The target is an ArsR-family DNA-binding transcriptional regulator from Alphaproteobacteria.

Target sequence: MELELAARQLEALGNLTRLRVYRTLARAGRDGLPVGALQQRIDVPASTLSHHLHRLIQTGLVAQERQATTLVCRAVDPAMNALIGFLAEGGHRKWSAGPGSVSA

Starting nanobody, numbered sequentially along the chain: EVKLVESGGGLVQPGGSLRLSCAASGFTFSTAIMAWYRQTPGKQRDLVADITPGGSTFYGDSVKGRFTISRDNTKNTVYLQMNSLKPEDTAVYYCTAIYYESDGGGLAYISWGQGTQVTVSS

In silico complex, binder last:
Amino acid sequence: MELELAARQLEALGNLTRLRVYRTLARAGRDGLPVGALQQRIDVPASTLSHHLHRLIQTGLVAQERQATTLVCRAVDPAMNALIGFLAEGGHRKWSAGPGSVSA
Amino acid sequence: EVKLVESGGGLVQPGGSLRLSCAASGFTFSTAIMAWYRQTPGKQRDLVADITPGGSTFYGDSVKGRFTISRDNTKNTVYLQMNSLKPEDTAVYYCTAIYYESDGGGLAYISWGQGTQVTVSS
Repeated sequence: MELELAARQLEALGNLTRLRVYRTLARAGRDGLPVGALQQRIDVPASTLSHHLHRLIQTGLVAQERQATTLVCRAVDPAMNALIGFLAEGGHRKWSAGPGSVSA
Repeated sequence: EVKLVESGGGLVQPGGSLRLSCAASGFTFSTAIMAWYRQTPGKQRDLVADITPGGSTFYGDSVKGRFTISRDNTKNTVYLQMNSLKPEDTAVYYCTAIYYESDGGGLAYISWGQGTQVTVSS
């Protein structure tokens, strides 16, 4: 995981609406949701949702595919797993931040 | 042209083993996240395992400890070693690539293979 990519992914997730979108798609399961169903759950205008989805898609955290007459959105779990693994690399930070702190 | 060609599926008895392979071409394999998904009839696809370019792995709870994902960047191939197979592992297994082929901005693409059938008969 490149630091620059991770930063872009975190920036994309660092918005209340985009975080709600991502979590909704992750909870919807493996094949995601039609964009209409996602819009209903997020309760924002279609143009607003489209803008936020585009930001997430550019980072690989969300994918969108046309299935017949609908656009289906889904969370891209391998991309999220890679981001989480990158942030957790080194596991426990060696906290020596203040007197009285104990790292386990 | 992105291609993902799975092989190694088949029929096996419970407790048995299989090794799946996925030969990849048409993108920079060494920087891609590779994954295996599986799908049973009438159900959605489940993430089985994924592996980063650097070799970090993730496993679904139902396969952790029994399955091992690995990659060979010199052969552009990802593998899934499946041990202690159970009837519930019966599914079509799909190779998946998440890759960044644009020269800018972190644009991501997802490609799927055609799938290979794994059947664990009891």

All structures and changes in binding described here are computed predictions, not measurements.

## Mutant 1: A35→W

In the binder's CDR1, A35→W enlarges an alanine that rests against target P78. The mutation is predicted to be severely damaging and is discarded. No reliable complex emerges, probably because an indole cannot fit where a methyl group meets the proline.

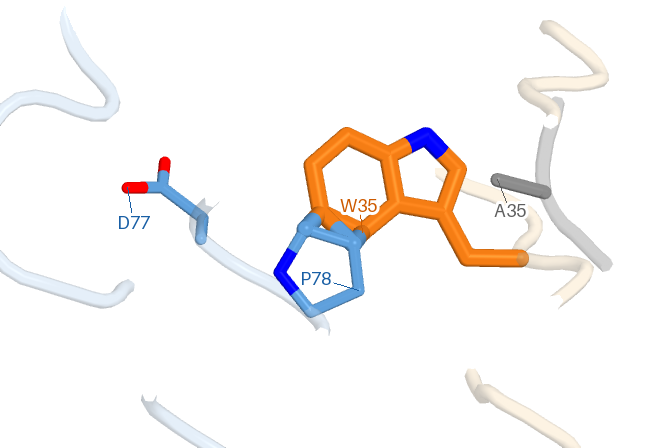
A35→W beside target D77 and P78, with the old side chain gray, the new one orange and target residues blue. Only one of the repeated predictions is pictured each time, with dashes for its possible hydrogen bonds; the description keeps to bonds found in a majority of the models.

## Mutant 2: F58→Y

F58→Y adds a hydroxyl to the CDR2 ring that contacts target N81. Computed binding goes down, so the starting design remains the current lead. The binding geometry becomes uncertain; the site may lack room for the longer side chain.

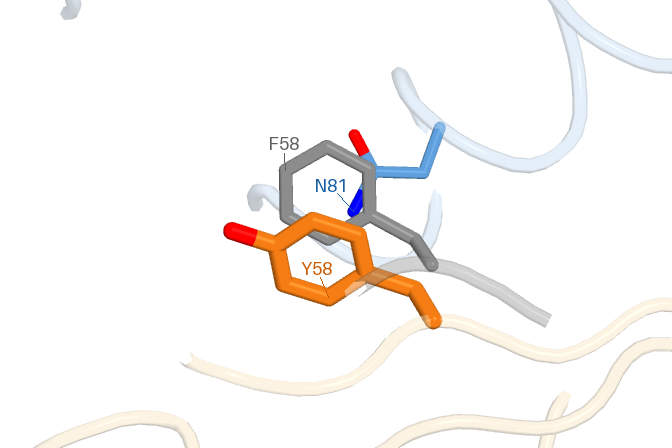
F58→Y beside target N81.

## Mutant 3: L107→A

L107→A trims a CDR3 leucine lying against target Q58. This mutant outperforms the start in silico and becomes the current lead. Alanine only grazes Q58, while the backbone of binder G106 gains a hydrogen bond to target R8. The smaller side chain may let the loop settle better in this orientation.

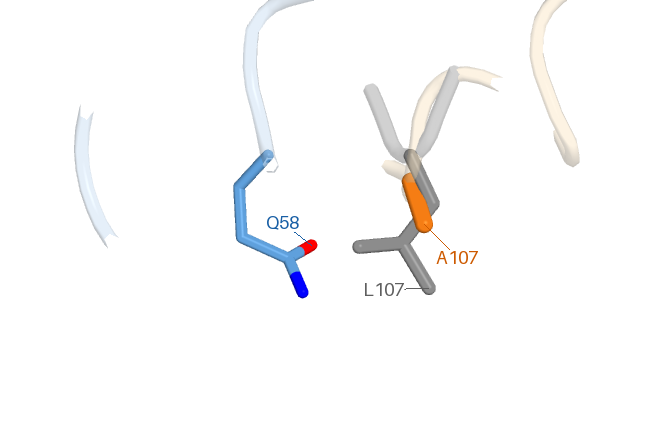
L107→A beside target Q58.

## Mutant 4: Y100→D

Y100→D replaces a CDR3 tyrosine that touches target L5 and hydrogen-bonds to the backbone of target T59. Computed binding falls sharply, and tyrosine stays. The binder can no longer be placed reliably. Aspartate probably lacks the necessary reach and brings charge to a partly nonpolar surface.

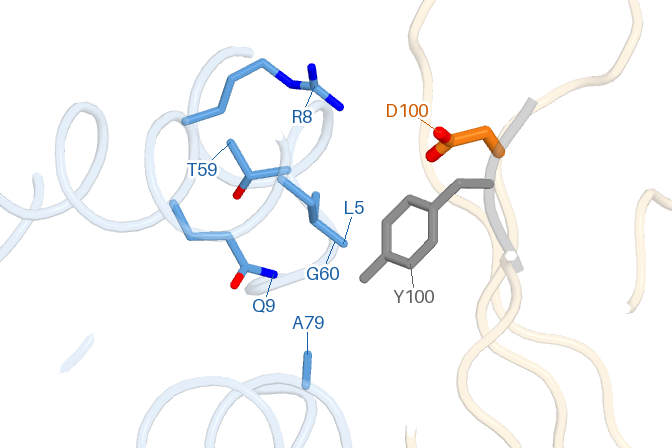
Y100→D with target L5, R8, T59 and G60.

## Mutant 5: I98→V/Y109→F

Both mutations lie in CDR3, where I98 contacts target V76 and P78 and Y109 has no consistent partner. The pair is predicted to be harmful and is dropped. V98 scarcely reaches either target residue and F109 remains unengaged, although the backbone of binder R45 gains a hydrogen bond to target R30. Looser hydrophobic packing is a plausible cause, but neither mutation is isolated.

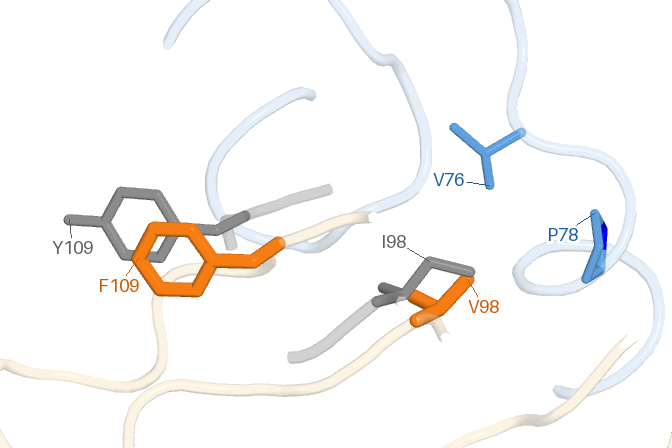
I98→V/Y109→F with target V76 and P78.

## Mutant 6: T52→Q

T52→Q lengthens a polar CDR2 side chain that touches target A82. The mutant is predicted to bind more weakly than the current lead and is set aside. Glutamine still meets A82, but binder A35 loses contact with target P78, suggesting that the extra length disturbs nearby packing.

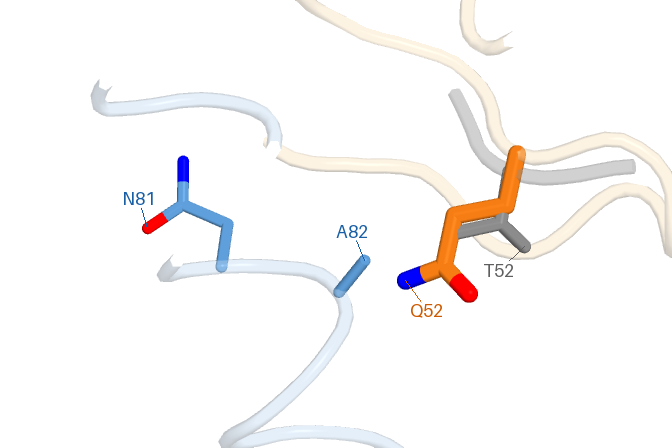
T52→Q beside target N81 and A82.

## Mutant 7: T31→I/D103→H

T31 in CDR1 and D103 in CDR3 both contact target M1. Their joint replacement underperforms in silico and is not kept. Neither new residue engages the target steadily. Binder I98 also loses target V76, and binder G104 loses its backbone hydrogen bond to target R8. A new salt bridge from binder R45 to target E65 apparently fails to compensate.

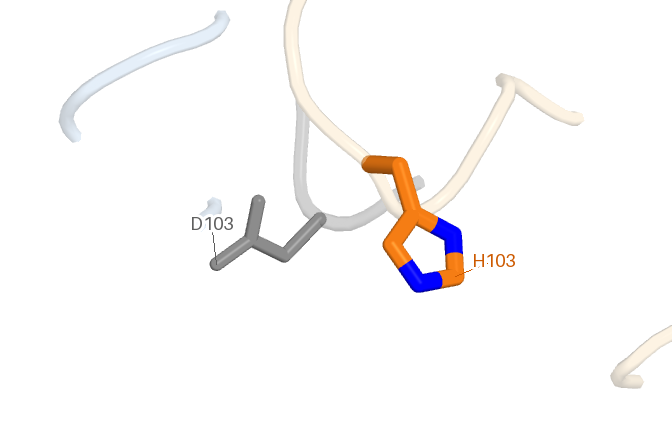
D103→H, with the old binder overlaid on the new pose and no target residue near enough to draw.

## Mutant 8: T31→M/Y100→L

Here methionine replaces the CDR1 threonine touching target M1, and leucine replaces the CDR3 tyrosine engaging target L5 and T59. The combination is predicted to be very harmful, leaving the current lead unchanged. The new residues still touch M1 and L5, but leucine cannot hydrogen-bond to the T59 backbone. Binder D103 and G104 also release target M1 and R8, respectively. Nonpolar contact alone seems insufficient, though either mutation could contribute.

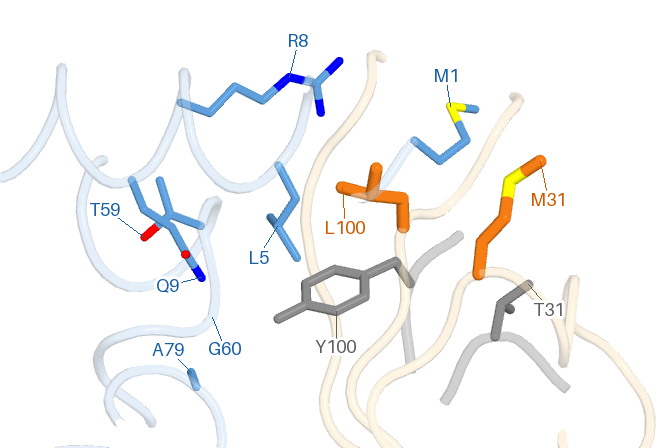
T31→M/Y100→L with target M1, L5, R8 and T59.

## Mutant 9: T52→Q/F58→H/I110→L

Before mutation, CDR2 residues T52 and F58 touch target A82 and N81, respectively, and CDR3 residue I110 touches target V76. Computed binding goes up, and all three mutations enter the current lead.

The binder shifts on the target. Q52 retains A82 and hydrogen-bonds to the backbone of target P78, while H58 both touches and hydrogen-bonds to N81. L110 lies against target R74 and forms a main-chain hydrogen bond with the strand residue Q64 of the target. Binder A108 likewise pairs its backbone with target I57, and binder Y100 bonds to the backbone of target G60. In CDR1, I33 moves from target A82 to A79, while T31 and A35 lose their packing.

Because T52→Q alone is unfavorable, its value probably depends on the accompanying mutations and the new orientation. No single mutation can take the credit.

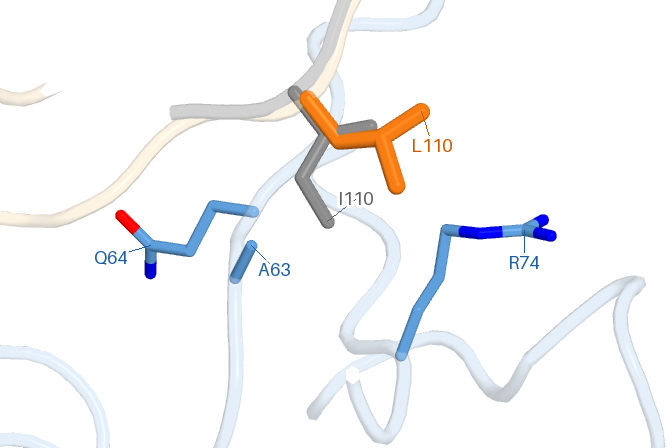
I110→L with target A63, Q64 and R74, the old binder overlaid on the new pose.

## Mutant 10: Q52→E

Q52→E puts a charge on the CDR2 residue that touches target A82 and bonds to the backbone of target P78. Weaker binding is predicted, so glutamine is retained. Glutamate keeps the A82 contact but cannot donate a hydrogen bond to a backbone carbonyl, which likely explains the decline. The binder also shifts, gaining contacts through D50 and I98 but losing others through I33, Q44 and Y100.

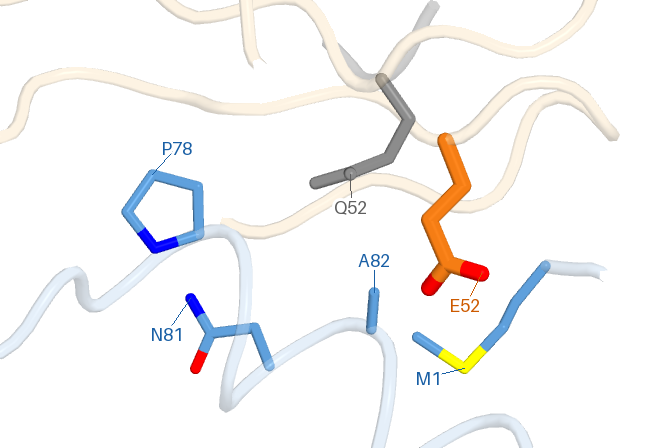
Q52→E with target P78, N81 and A82.

## Mutant 11: A35→N

A35→N introduces an amide at a CDR1 position that now only brushes target P78. The mutant underperforms badly in silico and is discarded. It yields no dependable binding geometry. As with tryptophan, the likely problem is too little space beside the proline.

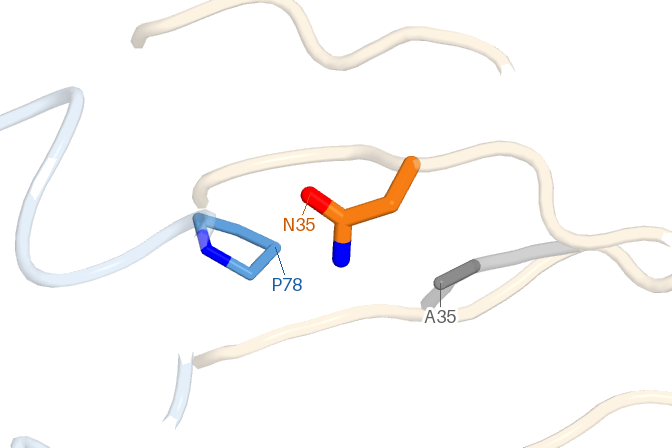
A35→N beside target P78.

## Mutant 12: H58→Y/L110→A

In CDR2, H58 hydrogen-bonds to target N81; in CDR3, L110 contacts target R74 and pairs with the backbone of target Q64. Replacing both is predicted to be highly damaging, and the current lead stands. No convincing complex is obtained. Tyrosine may again fit poorly, and alanine may remove packing that supports the backbone pairing.

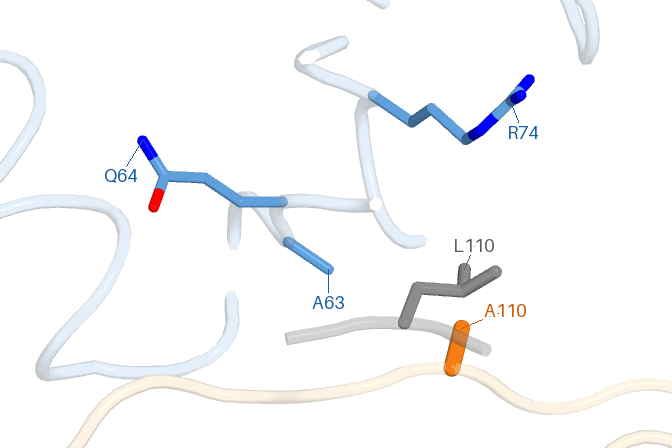
L110→A with target A63, Q64 and R74.

## Mutant 13: A107→L

A107→L restores the original CDR3 leucine where alanine lightly touches target I57 and Q64. The reversion is predicted to be advantageous and is carried forward. Leucine sits against target H54 and I57. Binder Y100 gains contact with target Q58 and a hydrogen bond to its backbone, while binder Y109 loses one to target R66. The contrast with mutant 3 suggests that the intervening shift gives leucine a helical surface that it can cover.

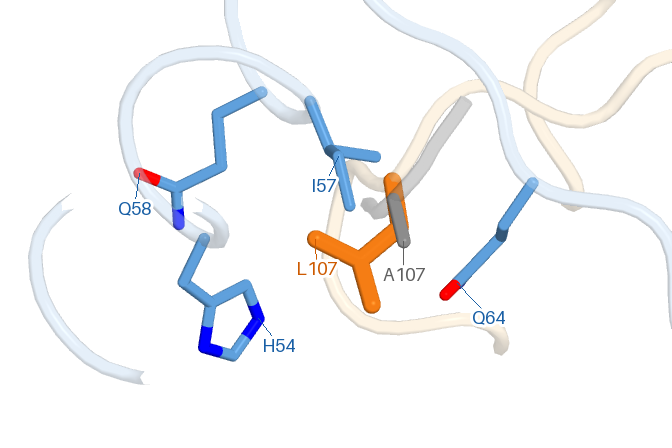
A107→L with target H54, I57, Q58 and Q64.

## Mutant 14: D50→I/Q52→L/G106→Y

D50 and Q52 in CDR2 both engage target P78, the latter by a hydrogen bond, while G106 in CDR3 skims target I57 and Q58. Computed binding drops steeply with the triple mutation, which is rejected. The complex is too uncertain to assign contacts. Loss of polar groups in CDR2 or crowding at the former glycine could be responsible.

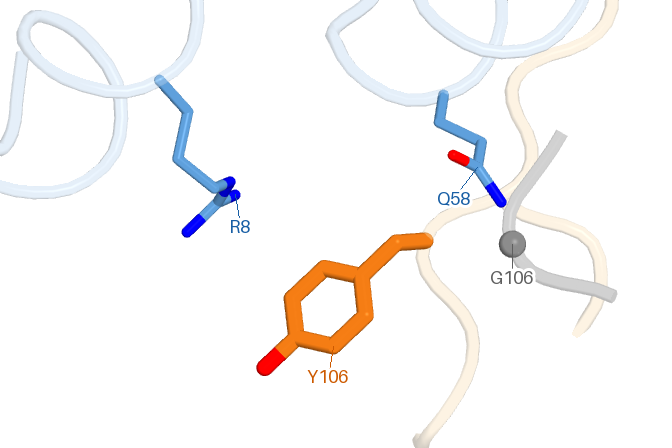
G106→Y with target R8 and Q58, the mutant overlaid on the earlier pose.

## Mutant 15: H58→Y/Y100→W/A108→Q

All three original residues form hydrogen bonds with the target: H58 in CDR2 with N81, Y100 in CDR3 with the Q58 and G60 backbone, and A108, through its main chain, with I57 and Q64. The mutant is predicted to bind far more weakly and is not adopted. No reliable placement is found. Each replacement is larger, so crowding is plausible, but their effects cannot be separated.

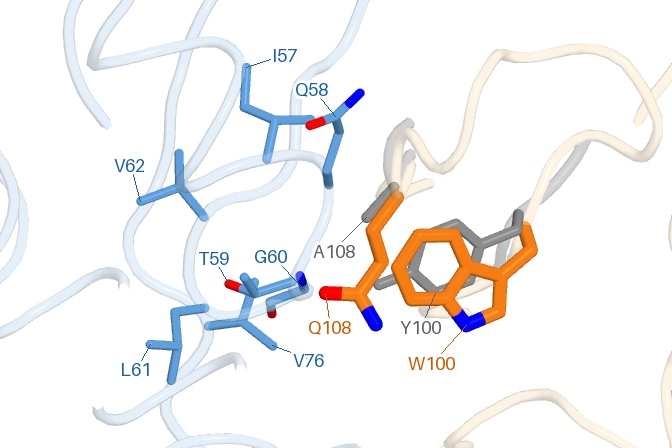
Y100→W/A108→Q with target I57, Q58, G60 and V62, the mutant overlaid on the earlier pose.

## Mutant 16: E101→P/Y109→F

Within CDR3, E101 has no steady target partner and Y109 rests against target Q64. The two mutations together are predicted to be helpful and are kept. P101 remains unengaged and F109 still meets Q64, so the contacts do not explain the gain. Proline might stiffen the loop.

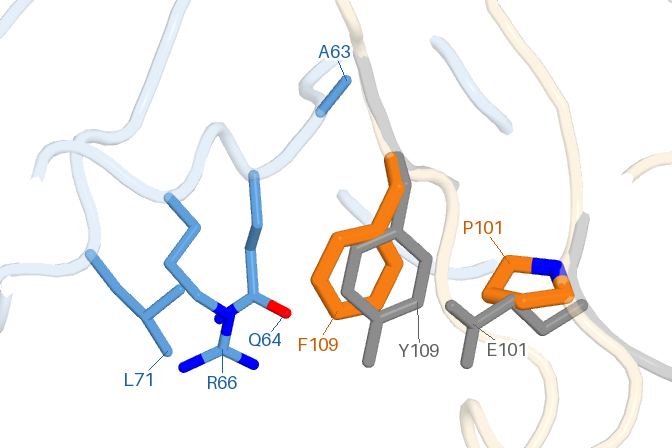
E101→P/Y109→F with target A63, Q64, R66 and L71.

## Final design

Mutant 16 is the best design overall and is predicted to bind far more tightly than the start. It carries T52→Q/F58→H/E101→P/Y109→F/I110→L.

Final sequence: EVKLVESGGGLVQPGGSLRLSCAASGFTFSTAIMAWYRQTPGKQRDLVADIQPGGSTHYGDSVKGRFTISRDNTKNTVYLQMNSLKPEDTAVYYCTAIYYPSDGGGLAFLSWGQGTQVTVSS

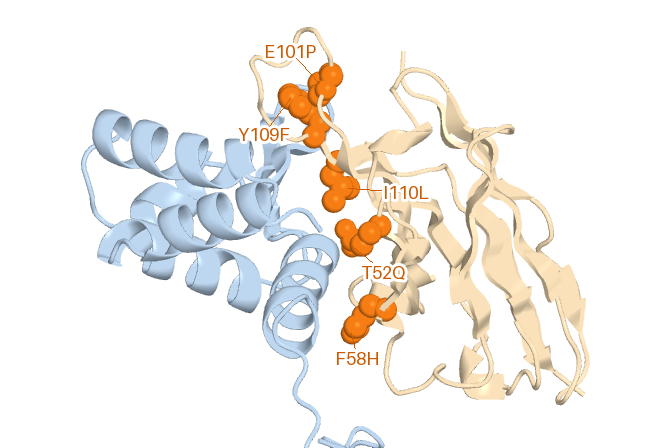
The final complex, with the target pale blue, the binder pale orange and side chains that differ from the start as orange spheres.

The predictions favor a binder that engages two neighboring surfaces. At the target helix spanning P78 to A82, binder I33, L47 and D50 surround the proline, while Q52 and H58, introduced together with L110, supply hydrogen bonds. Along target H54 to E65, the favored CDR3 has tyrosine at 100 to reach the backbone, leucine at 107 to cover the helix in the final orientation, and main-chain pairing through A108 and L110. Binder I98 adds hydrophobic packing on target V76, and binder L110 and W112 lie against target R74.

The predictions argue against enlarging binder A35, placing acids at 52 or 100, or using tyrosine at 58. Shortening I98 or L110 and other replacements of Y100 also look unfavorable, although that evidence comes only from combined mutations. Preferences at 52 and 107 appear to depend on the binder's orientation, so a side chain is worth retesting after the pose changes.